Client: Here is the target, a PilZ domain-containing protein from Erythrobacteraceae, or possibly one domain of it: MARGKMEKTTPPIGGMCEMEGRRVPVALRDLTAEGCSAEADCDWECDADFLQLKIADSIEINGRVLQHKGRRAAIRFFGQLHPAAIERLAAQAA

And here is the starting design, a 65-residue minibinder: QKISKEELLNYINQLIKKLSKKAKKDKKKKKKYYRKLKILQQLLNEVFFNEDDIEEILSLIKKVL

Predicted starting complex, target first:
Amino acid sequence: MARGKMEKTTPPIGGMCEMEGRRVPVALRDLTAEGCSAEADCDWECDADFLQLKIADSIEINGRVLQHKGRRAAIRFFGQLHPAAIERLAAQAA
Amino acid sequence: QKISKEELLNYINQLIKKLSKKAKKDKKKKKKYYRKLKILQQLLNEVFFNEDDIEEILSLIKKVL
Repeated sequence: MARGKMEKTTPPIGGMCEMEGRRVPVALRDLTAEGCSAEADCDWECDADFLQLKIADSIEINGRVLQHKGRRAAIRFFGQLHPAAIERLAAQAA
Repeated sequence: QKISKEELLNYINQLIKKLSKKAKKDKKKKKKYYRKLKILQQLLNEVFFNEDDIEEILSLIKKVL
């Protein structure tokens, strides 16, 4: 009849983080207007004073790393995501 | 004589990058620099999503710096 069901998890939002000339693919979680959690495919080595984050290949914002542990980092945006950006991202998730 | 929207976006991004480095170097002024960075990022967003007056934006940038 049916095999066991694997629960679907909400996929993280894809992103690209540019720091000091390096482009690092990241998985973004807990996205708010002010920041997010980012997971890279390698350990974070420093607190970046400046990074550019491209969210879902469409929205760009500047920010910094507040703290990191292993492959995860907390990113704080310098400002806030524009309301139009939030609407665009919400539409893509739907 | 006038800069393009793309040139203005690049200019603001470079200012943000430069001020971020200063905030790291000068811990006494760190909160002041982050306040400026917040304003510059908001201006960048307005330029990106709106058809703003480039000269008005440049004037606002001068007041922030």

Where do they meet?

Consultant: Every structure here is a computed model, and every verdict on binding is a prediction drawn from it, not a measurement. The binder's first helix lays Ile16, Lys17 and Ser20 against target Phe50, while its Asn13 hydrogen-bonds to target Gln52 and Asn62. From the second helix, Tyr34, Leu37, Lys38 and Gln41 gather around target Phe78, and Asn45 and Phe49 reach target His82.

Client: Is N50E deleterious to binding of the target?

Consultant: No, it is predicted to be advantageous. Binder Asn50, in the loop after the second helix, only grazes target His82. Glutamate hydrogen-bonds to that histidine, probably helped by its longer reach and charged tip. N50E joins the parent sequence.

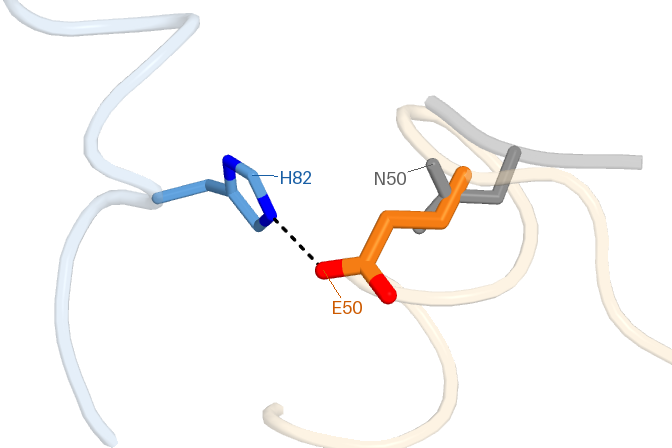
N50E beside target His82, with the old side chain gray, the new one orange and target residues blue. Each close-up shows one of several predicted models, with close polar atoms joined by dashes; some don't hold up in repeat predictions, and the text doesn't count them.

Client: Will K17M, K38N, N45Y and F49T together let the binder engage the target more strongly?

Consultant: No, far less strongly, by prediction. In the parent sequence, Lys17 rests on target Phe50, Asn45 bonds to the backbone of target Gln80, and Phe49 covers target His82, Ala84 and Ala85; Lys38 makes little contact. This candidate has no reliable placement, so the blame cannot be divided, and it is dropped.

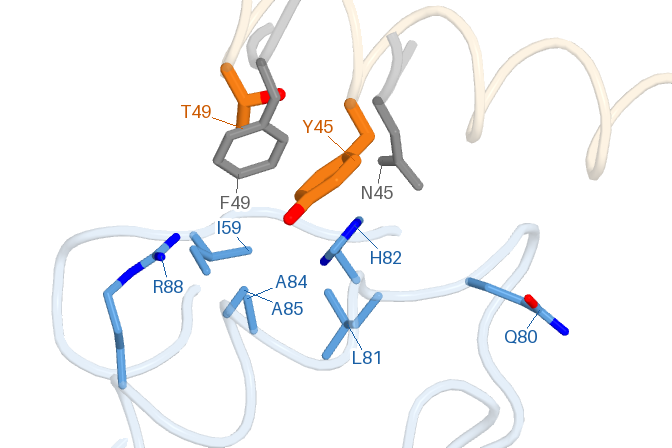
N45Y and F49T near target Gln80, His82, Ala84 and Ala85.

Client: I'd welcome your opinion on whether I16T, K17R, K24V and F49L push the affinity up or down.

Consultant: Down, and steeply, in the prediction. Binder Ile16 packs against target Phe50, Asn62 and Phe78, Lys17 against target Phe50, and Lys24 bonds to the backbone of target Asp47. The model cannot settle on a bound arrangement for the candidate. Shrinking both Ile16 and Phe49 may remove too much nonpolar surface, though neither is changed alone.

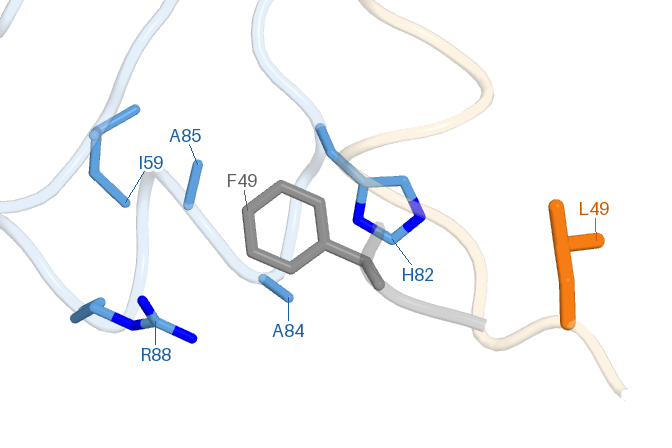
F49L overlaid on the parent's pose, near target His82, Ala84 and Ala85.

Client: Would you be able to tell me whether S20A damages the interface?

Consultant: Yes, predicted binding suffers. Binder Ser20, on the first helix, touches both target Phe50 and Phe78. Alanine keeps only Phe50, and binder Ile16 also loses Phe78. Removing the hydroxyl seems to loosen the fit in this particular parent, so serine stays.

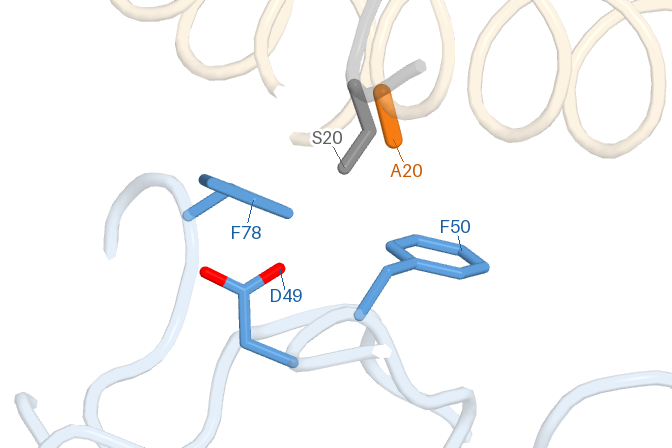
S20A with target Asp49, Phe50 and Phe78.

Client: Any binding benefit from K38G, Q41Y, Q42H and F49Y?

Consultant: None; the set is a severe predicted liability. Binder Lys38 and Gln42 only brush the target, but Gln41 packs against target Ile61 and Phe78 and hydrogen-bonds to target Asn62, including its backbone. No credible complex emerges. Tyrosine may not fit at 41, glycine may weaken the helix, and the new hydroxyl at 49 is a further suspect.

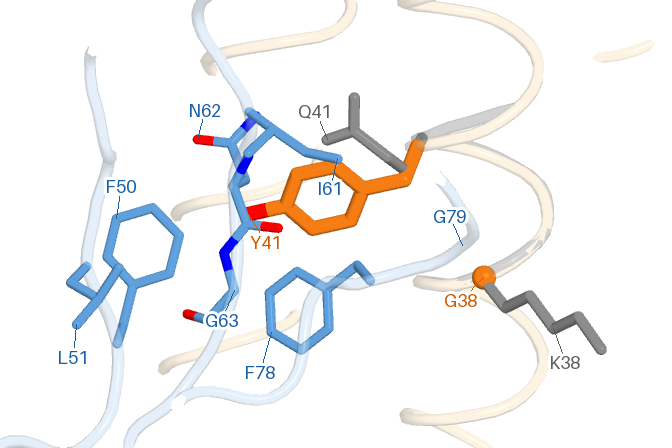
Q41Y and K38G overlaid on the parent's pose, near target Ile61, Asn62, Phe78 and Gly79.

Client: Do N13T, S20M, N45S and F49N make this binder stickier?

Consultant: No, it is expected to be much less sticky. The mutations disturb binder Asn13's bond to target Asn62, Ser20's place against the two target phenylalanines, Asn45's bond to target Gln80, and Phe49's packing. With the docking left uncertain, I can only suggest that the shorter side chains fall short of their partners or that methionine crowds its spot.

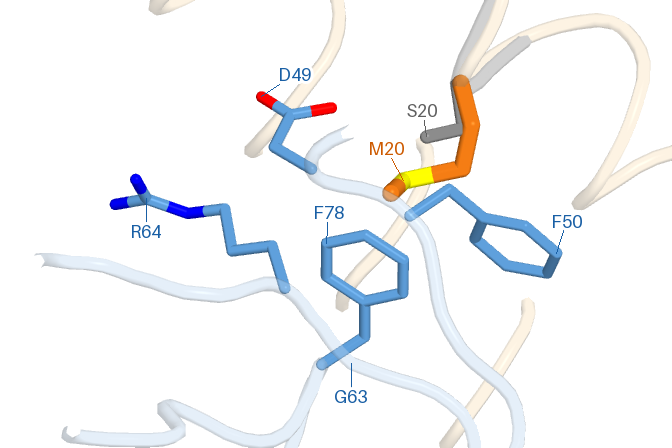
S20M overlaid on the parent's pose, near target Asp49, Phe50 and Phe78.

Client: Is Q42L deleterious to binding?

Consultant: Yes, it is predicted to be strongly deleterious. Binder Gln42, on the second helix, skims target Gly79 and Gln80, whereas leucine packs against Gly79. That looks harmless, and the contacts do not explain the drop. The parent sequence keeps glutamine.

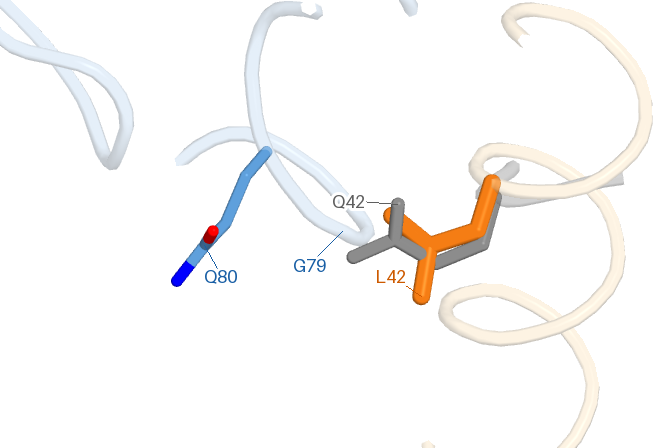
Q42L beside target Gly79 and Gln80.

Client: Will Q41L let the binder engage the target more strongly?

Consultant: No, the model has it engaging far less strongly, and finds no dependable pose. Leucine could offer nonpolar surface to target Ile61 and Phe78, but it cannot replace the hydrogen bonds that binder Gln41 makes to target Asn62. Since this is a lone mutation, it suggests that the amide helps hold the second helix in place.

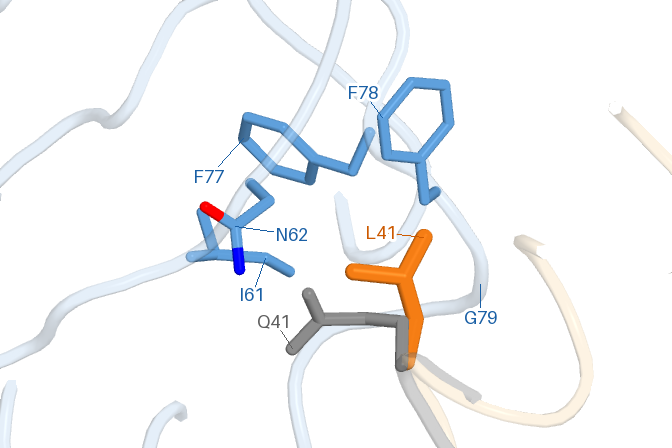
Q41L overlaid on the parent's pose, near target Ile61, Asn62 and Phe78.

Client: Do K17R, Y34F, L37T and L44Y push the affinity up or down?

Consultant: Sharply down, as modelled. Binder Tyr34 lies against target Arg64 and Phe78, Leu37 against Phe78 and Lys17 against target Phe50, while Leu44 hardly reaches target Asn62. The candidate's position on the target is unresolved. Threonine's poor fit in helices or the added bulk at 44 could contribute, but nothing separates the four.

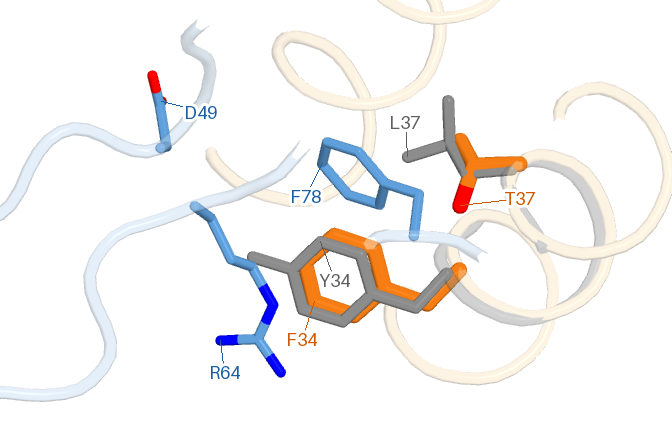
Y34F and L37T near target Asp49, Arg64 and Phe78.

Client: Can you tell me whether N45H damages the interface?

Consultant: Yes, predicted binding suffers badly. Binder Asn45 hydrogen-bonds to the backbone of target Gln80 while lying against target His82, and with histidine there is no trustworthy docking. Histidine can form hydrogen bonds too, so I infer that the size and geometry of the small amide matter.

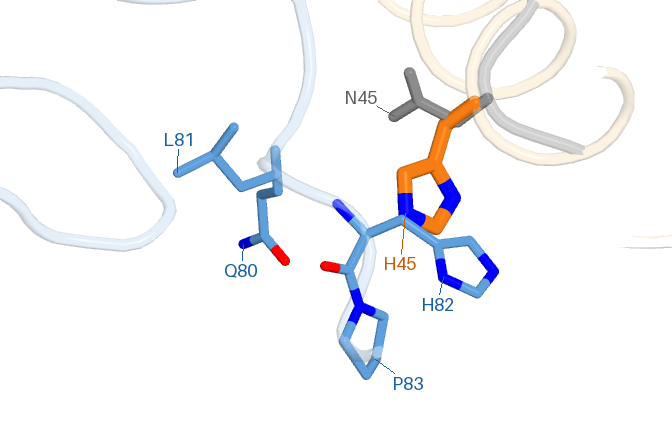
N45H overlaid on the parent's pose, near target Gln80, Leu81 and His82.

Client: Any benefit from Y34V, Q41W, Q42M and L44H?

Consultant: None; they are computed to be a major liability, with no convincing bound arrangement. Binder Gln42 and Leu44 are marginal contacts, but valine removes Tyr34's ring from target Arg64 and Phe78, and tryptophan displaces the amide that bonds to target Asn62. Losing Gln41 could be enough, given Q41L, although the others may add to it.

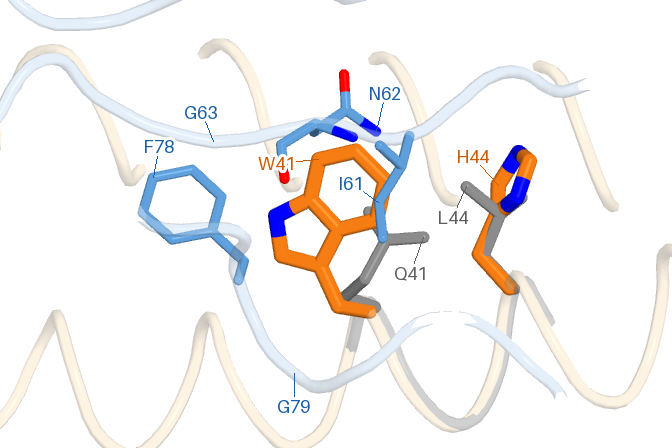
Q41W and L44H overlaid on the parent's pose, near target Ile61, Asn62 and Phe78.

Client: Does K38D make the binder stickier?

Consultant: Yes, it is predicted to be stickier. Binder Lys38 only grazes target Phe78 and Gly79. Aspartate forms a salt bridge with target Arg64 and a hydrogen bond to the Gly79 backbone, so an acid appears to suit this spot better than a base.

Other contacts shift too. Binder Lys24 pairs with target Glu20, and binder Lys30 and Tyr34 meet target Asp49. Meanwhile binder Asn13, Ile16 and Lys17 let go of target Asn62, Phe78 and Phe50, respectively. K38D is carried into the parent sequence.

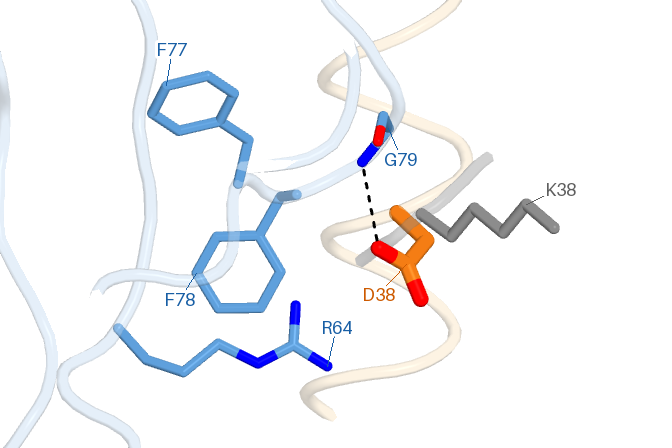
K38D with target Arg64, Phe78 and Gly79.

Client: Are S20A, L37A, Q42L and L44A together deleterious?

Consultant: No, the prediction is that they are advantageous, and all four enter the parent sequence. Binder Ala20 touches target Phe50 and Phe78, where serine in this parent reaches only Phe50. Ala37 keeps Phe78 but gives up Phe50, Leu42 lies on target Gly79 as glutamine does, and Ala44 has no stable contact. Binder Asn13, Ile16 and Lys17 recover their partners, while the new links to target Glu20 and Asp49 go.

Smaller side chains may let the helices settle differently, but no single mutation can take the credit. S20A and Q42L each lower predicted binding alone in the earlier parent, so their effect seems to depend on their surroundings.

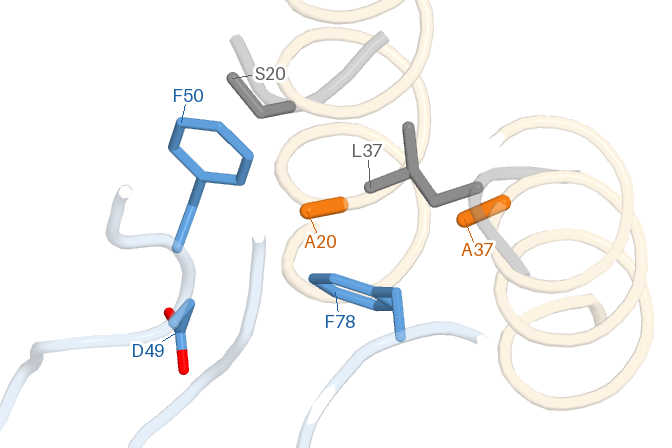
S20A and L37A with target Asp49, Phe50 and Phe78.

Client: Will E56D let the binder engage the target more strongly?

Consultant: No, about as strongly, in the model. Binder position 56, on the third helix, makes no lasting target contact with either acid. Elsewhere, binder Phe48 gains target Ile59 and Glu60, and binder Glu51 bonds to target His82, while binder Lys24 loses a salt bridge to target Asp49. The parent sequence stands.

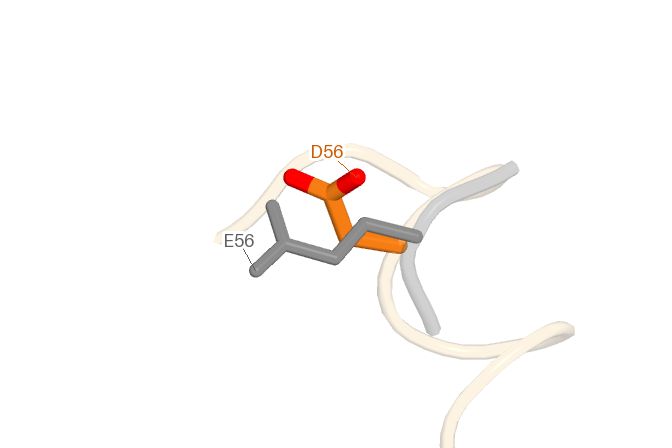
E56D, with no target residue close enough to draw.

Client: What is your opinion of E51P: affinity up or down?

Consultant: Neither direction, the prediction suggests. Binder position 51 has no consistent target contact before or after, and its loop can presumably accommodate proline's restricted backbone. Binder Glu46 picks up a hydrogen bond to target His82 without a clear gain, so the mutation is not kept.

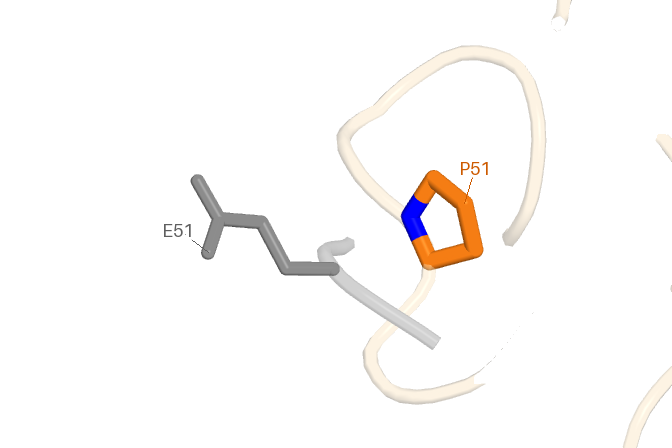
E51P, with no target residue near enough to show.

Client: Would you say A37V, D38V, Q41Y and N45K damage the interface?

Consultant: Yes, binding is expected to suffer greatly, and the candidate has no well-defined pose. Binder Ala37 touches target Phe78, while Asp38, Gln41 and Asn45 bond to the target backbone at Gly79, Asn62 and Gln80, respectively. Replacing all three donors and acceptors at once probably unfastens the second helix, in keeping with the single mutations at 41 and 45.

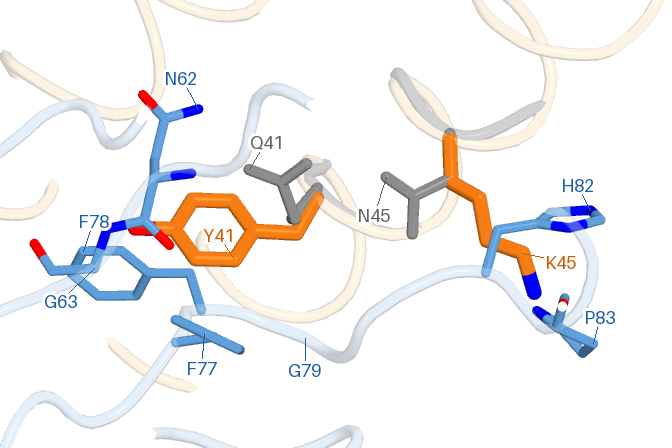
Q41Y and N45K overlaid on the parent's pose, near target Asn62, Phe78, Gly79 and His82.

Client: Any binding benefit from L9K?

Consultant: None; it is a predicted liability. Binder Leu9, on the first helix, has no regular target contact, and lysine adds a salt bridge to target Glu60. That new contact does not account for the loss. Perhaps leucine supports the binder's own fold, and an exposed ion pair is too little compensation.

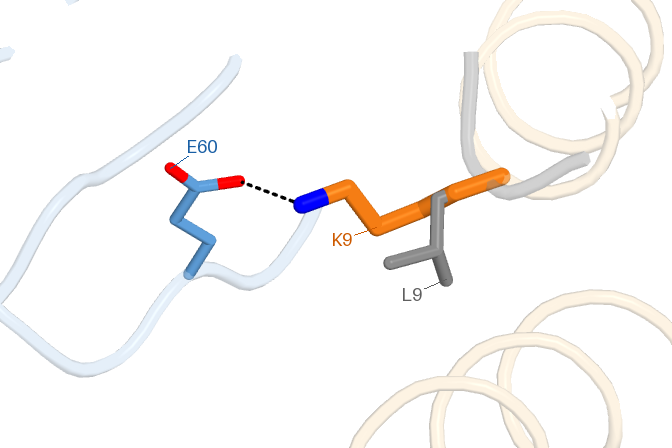
L9K beside target Glu60.

Client: Do Y11I, A20S, K27S and F48Q make the binder stickier?

Consultant: No, it is modelled as about equally sticky. Binder positions 11 and 27 stay clear of the target. Serine at 20 keeps target Phe78 and trades Phe50 for a bond to the backbone of target Asp49. Binder Phe48 only skims target Ser58 and Arg88, whereas glutamine packs against target Glu60 and bonds to its backbone. Binder Lys24 loses its salt bridge to Asp49. Gains and losses may cancel, and the parent sequence is unchanged.

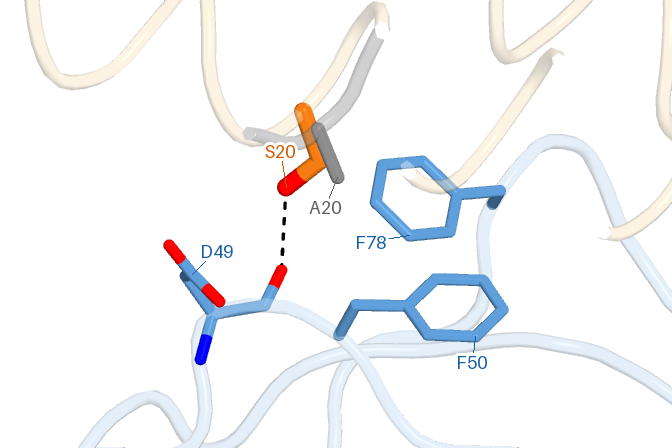
A20S with target Asp49, Phe50 and Phe78.

Client: Is K2S deleterious to binding?

Consultant: No, it is predicted to be neutral. Neither residue holds the target from this position near the binder's N-terminus. The salt bridge between binder Lys24 and target Asp49 again disappears without evident cost, suggesting that it contributes little. The mutation is not adopted.

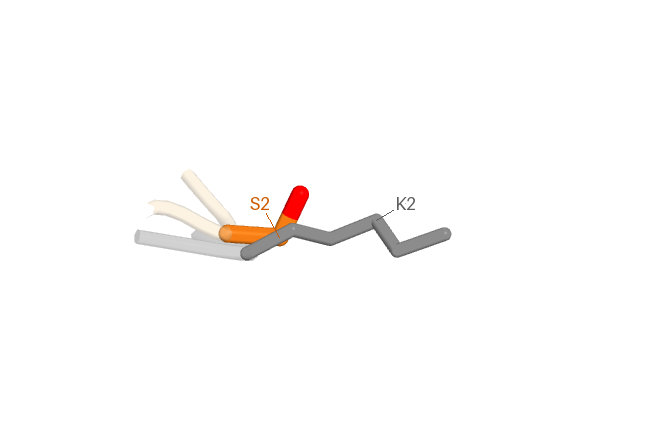
K2S, with no target residue within drawing range.

Client: Which design comes out best overall?

Consultant: The one carrying S20A, L37A, K38D, Q42L, L44A and N50E. It is predicted to bind far better than the starting design, and its interface is modelled with confidence. Its sequence is: QKISKEELLNYINQLIKKLAKKAKKDKKKKKKYYRKADILQLLANEVFFEEDDIEEILSLIKKVL

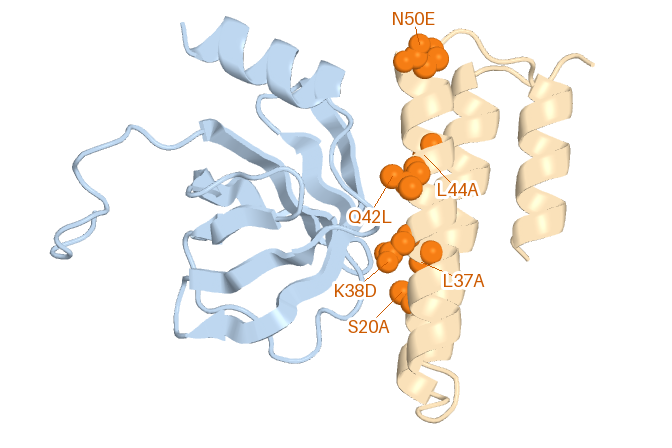
The final complex, with the target pale blue, the binder pale orange and side chains that differ from the start as orange spheres.

Client: So what does this target want from a binder?

Consultant: The predictions favor close packing around target Phe50 and Phe78, supplied by binder Ile16, Lys17, Tyr34 and small residues at 20 and 37. They especially favor amides at binder 41 and 45, bonding to target Asn62 and the Gln80 backbone, and binder Asn13 also bonds to Asn62. Acids are favored at binder 50, facing target His82, and at 38. In the final model, Asp38 keeps its bond to the target Gly79 backbone but not the Arg64 salt bridge.

Binder Phe49, over target Ile59, His82, Ala84 and Ala85, looks worth keeping, although it is only ever replaced alongside other residues. The predictions argue against replacing Gln41 or Asn45, and against giving up Leu9 for a salt bridge. They support Ala20 and Leu42 only in combination with the other retained mutations, and show little to gain from the changes tried away from the interface.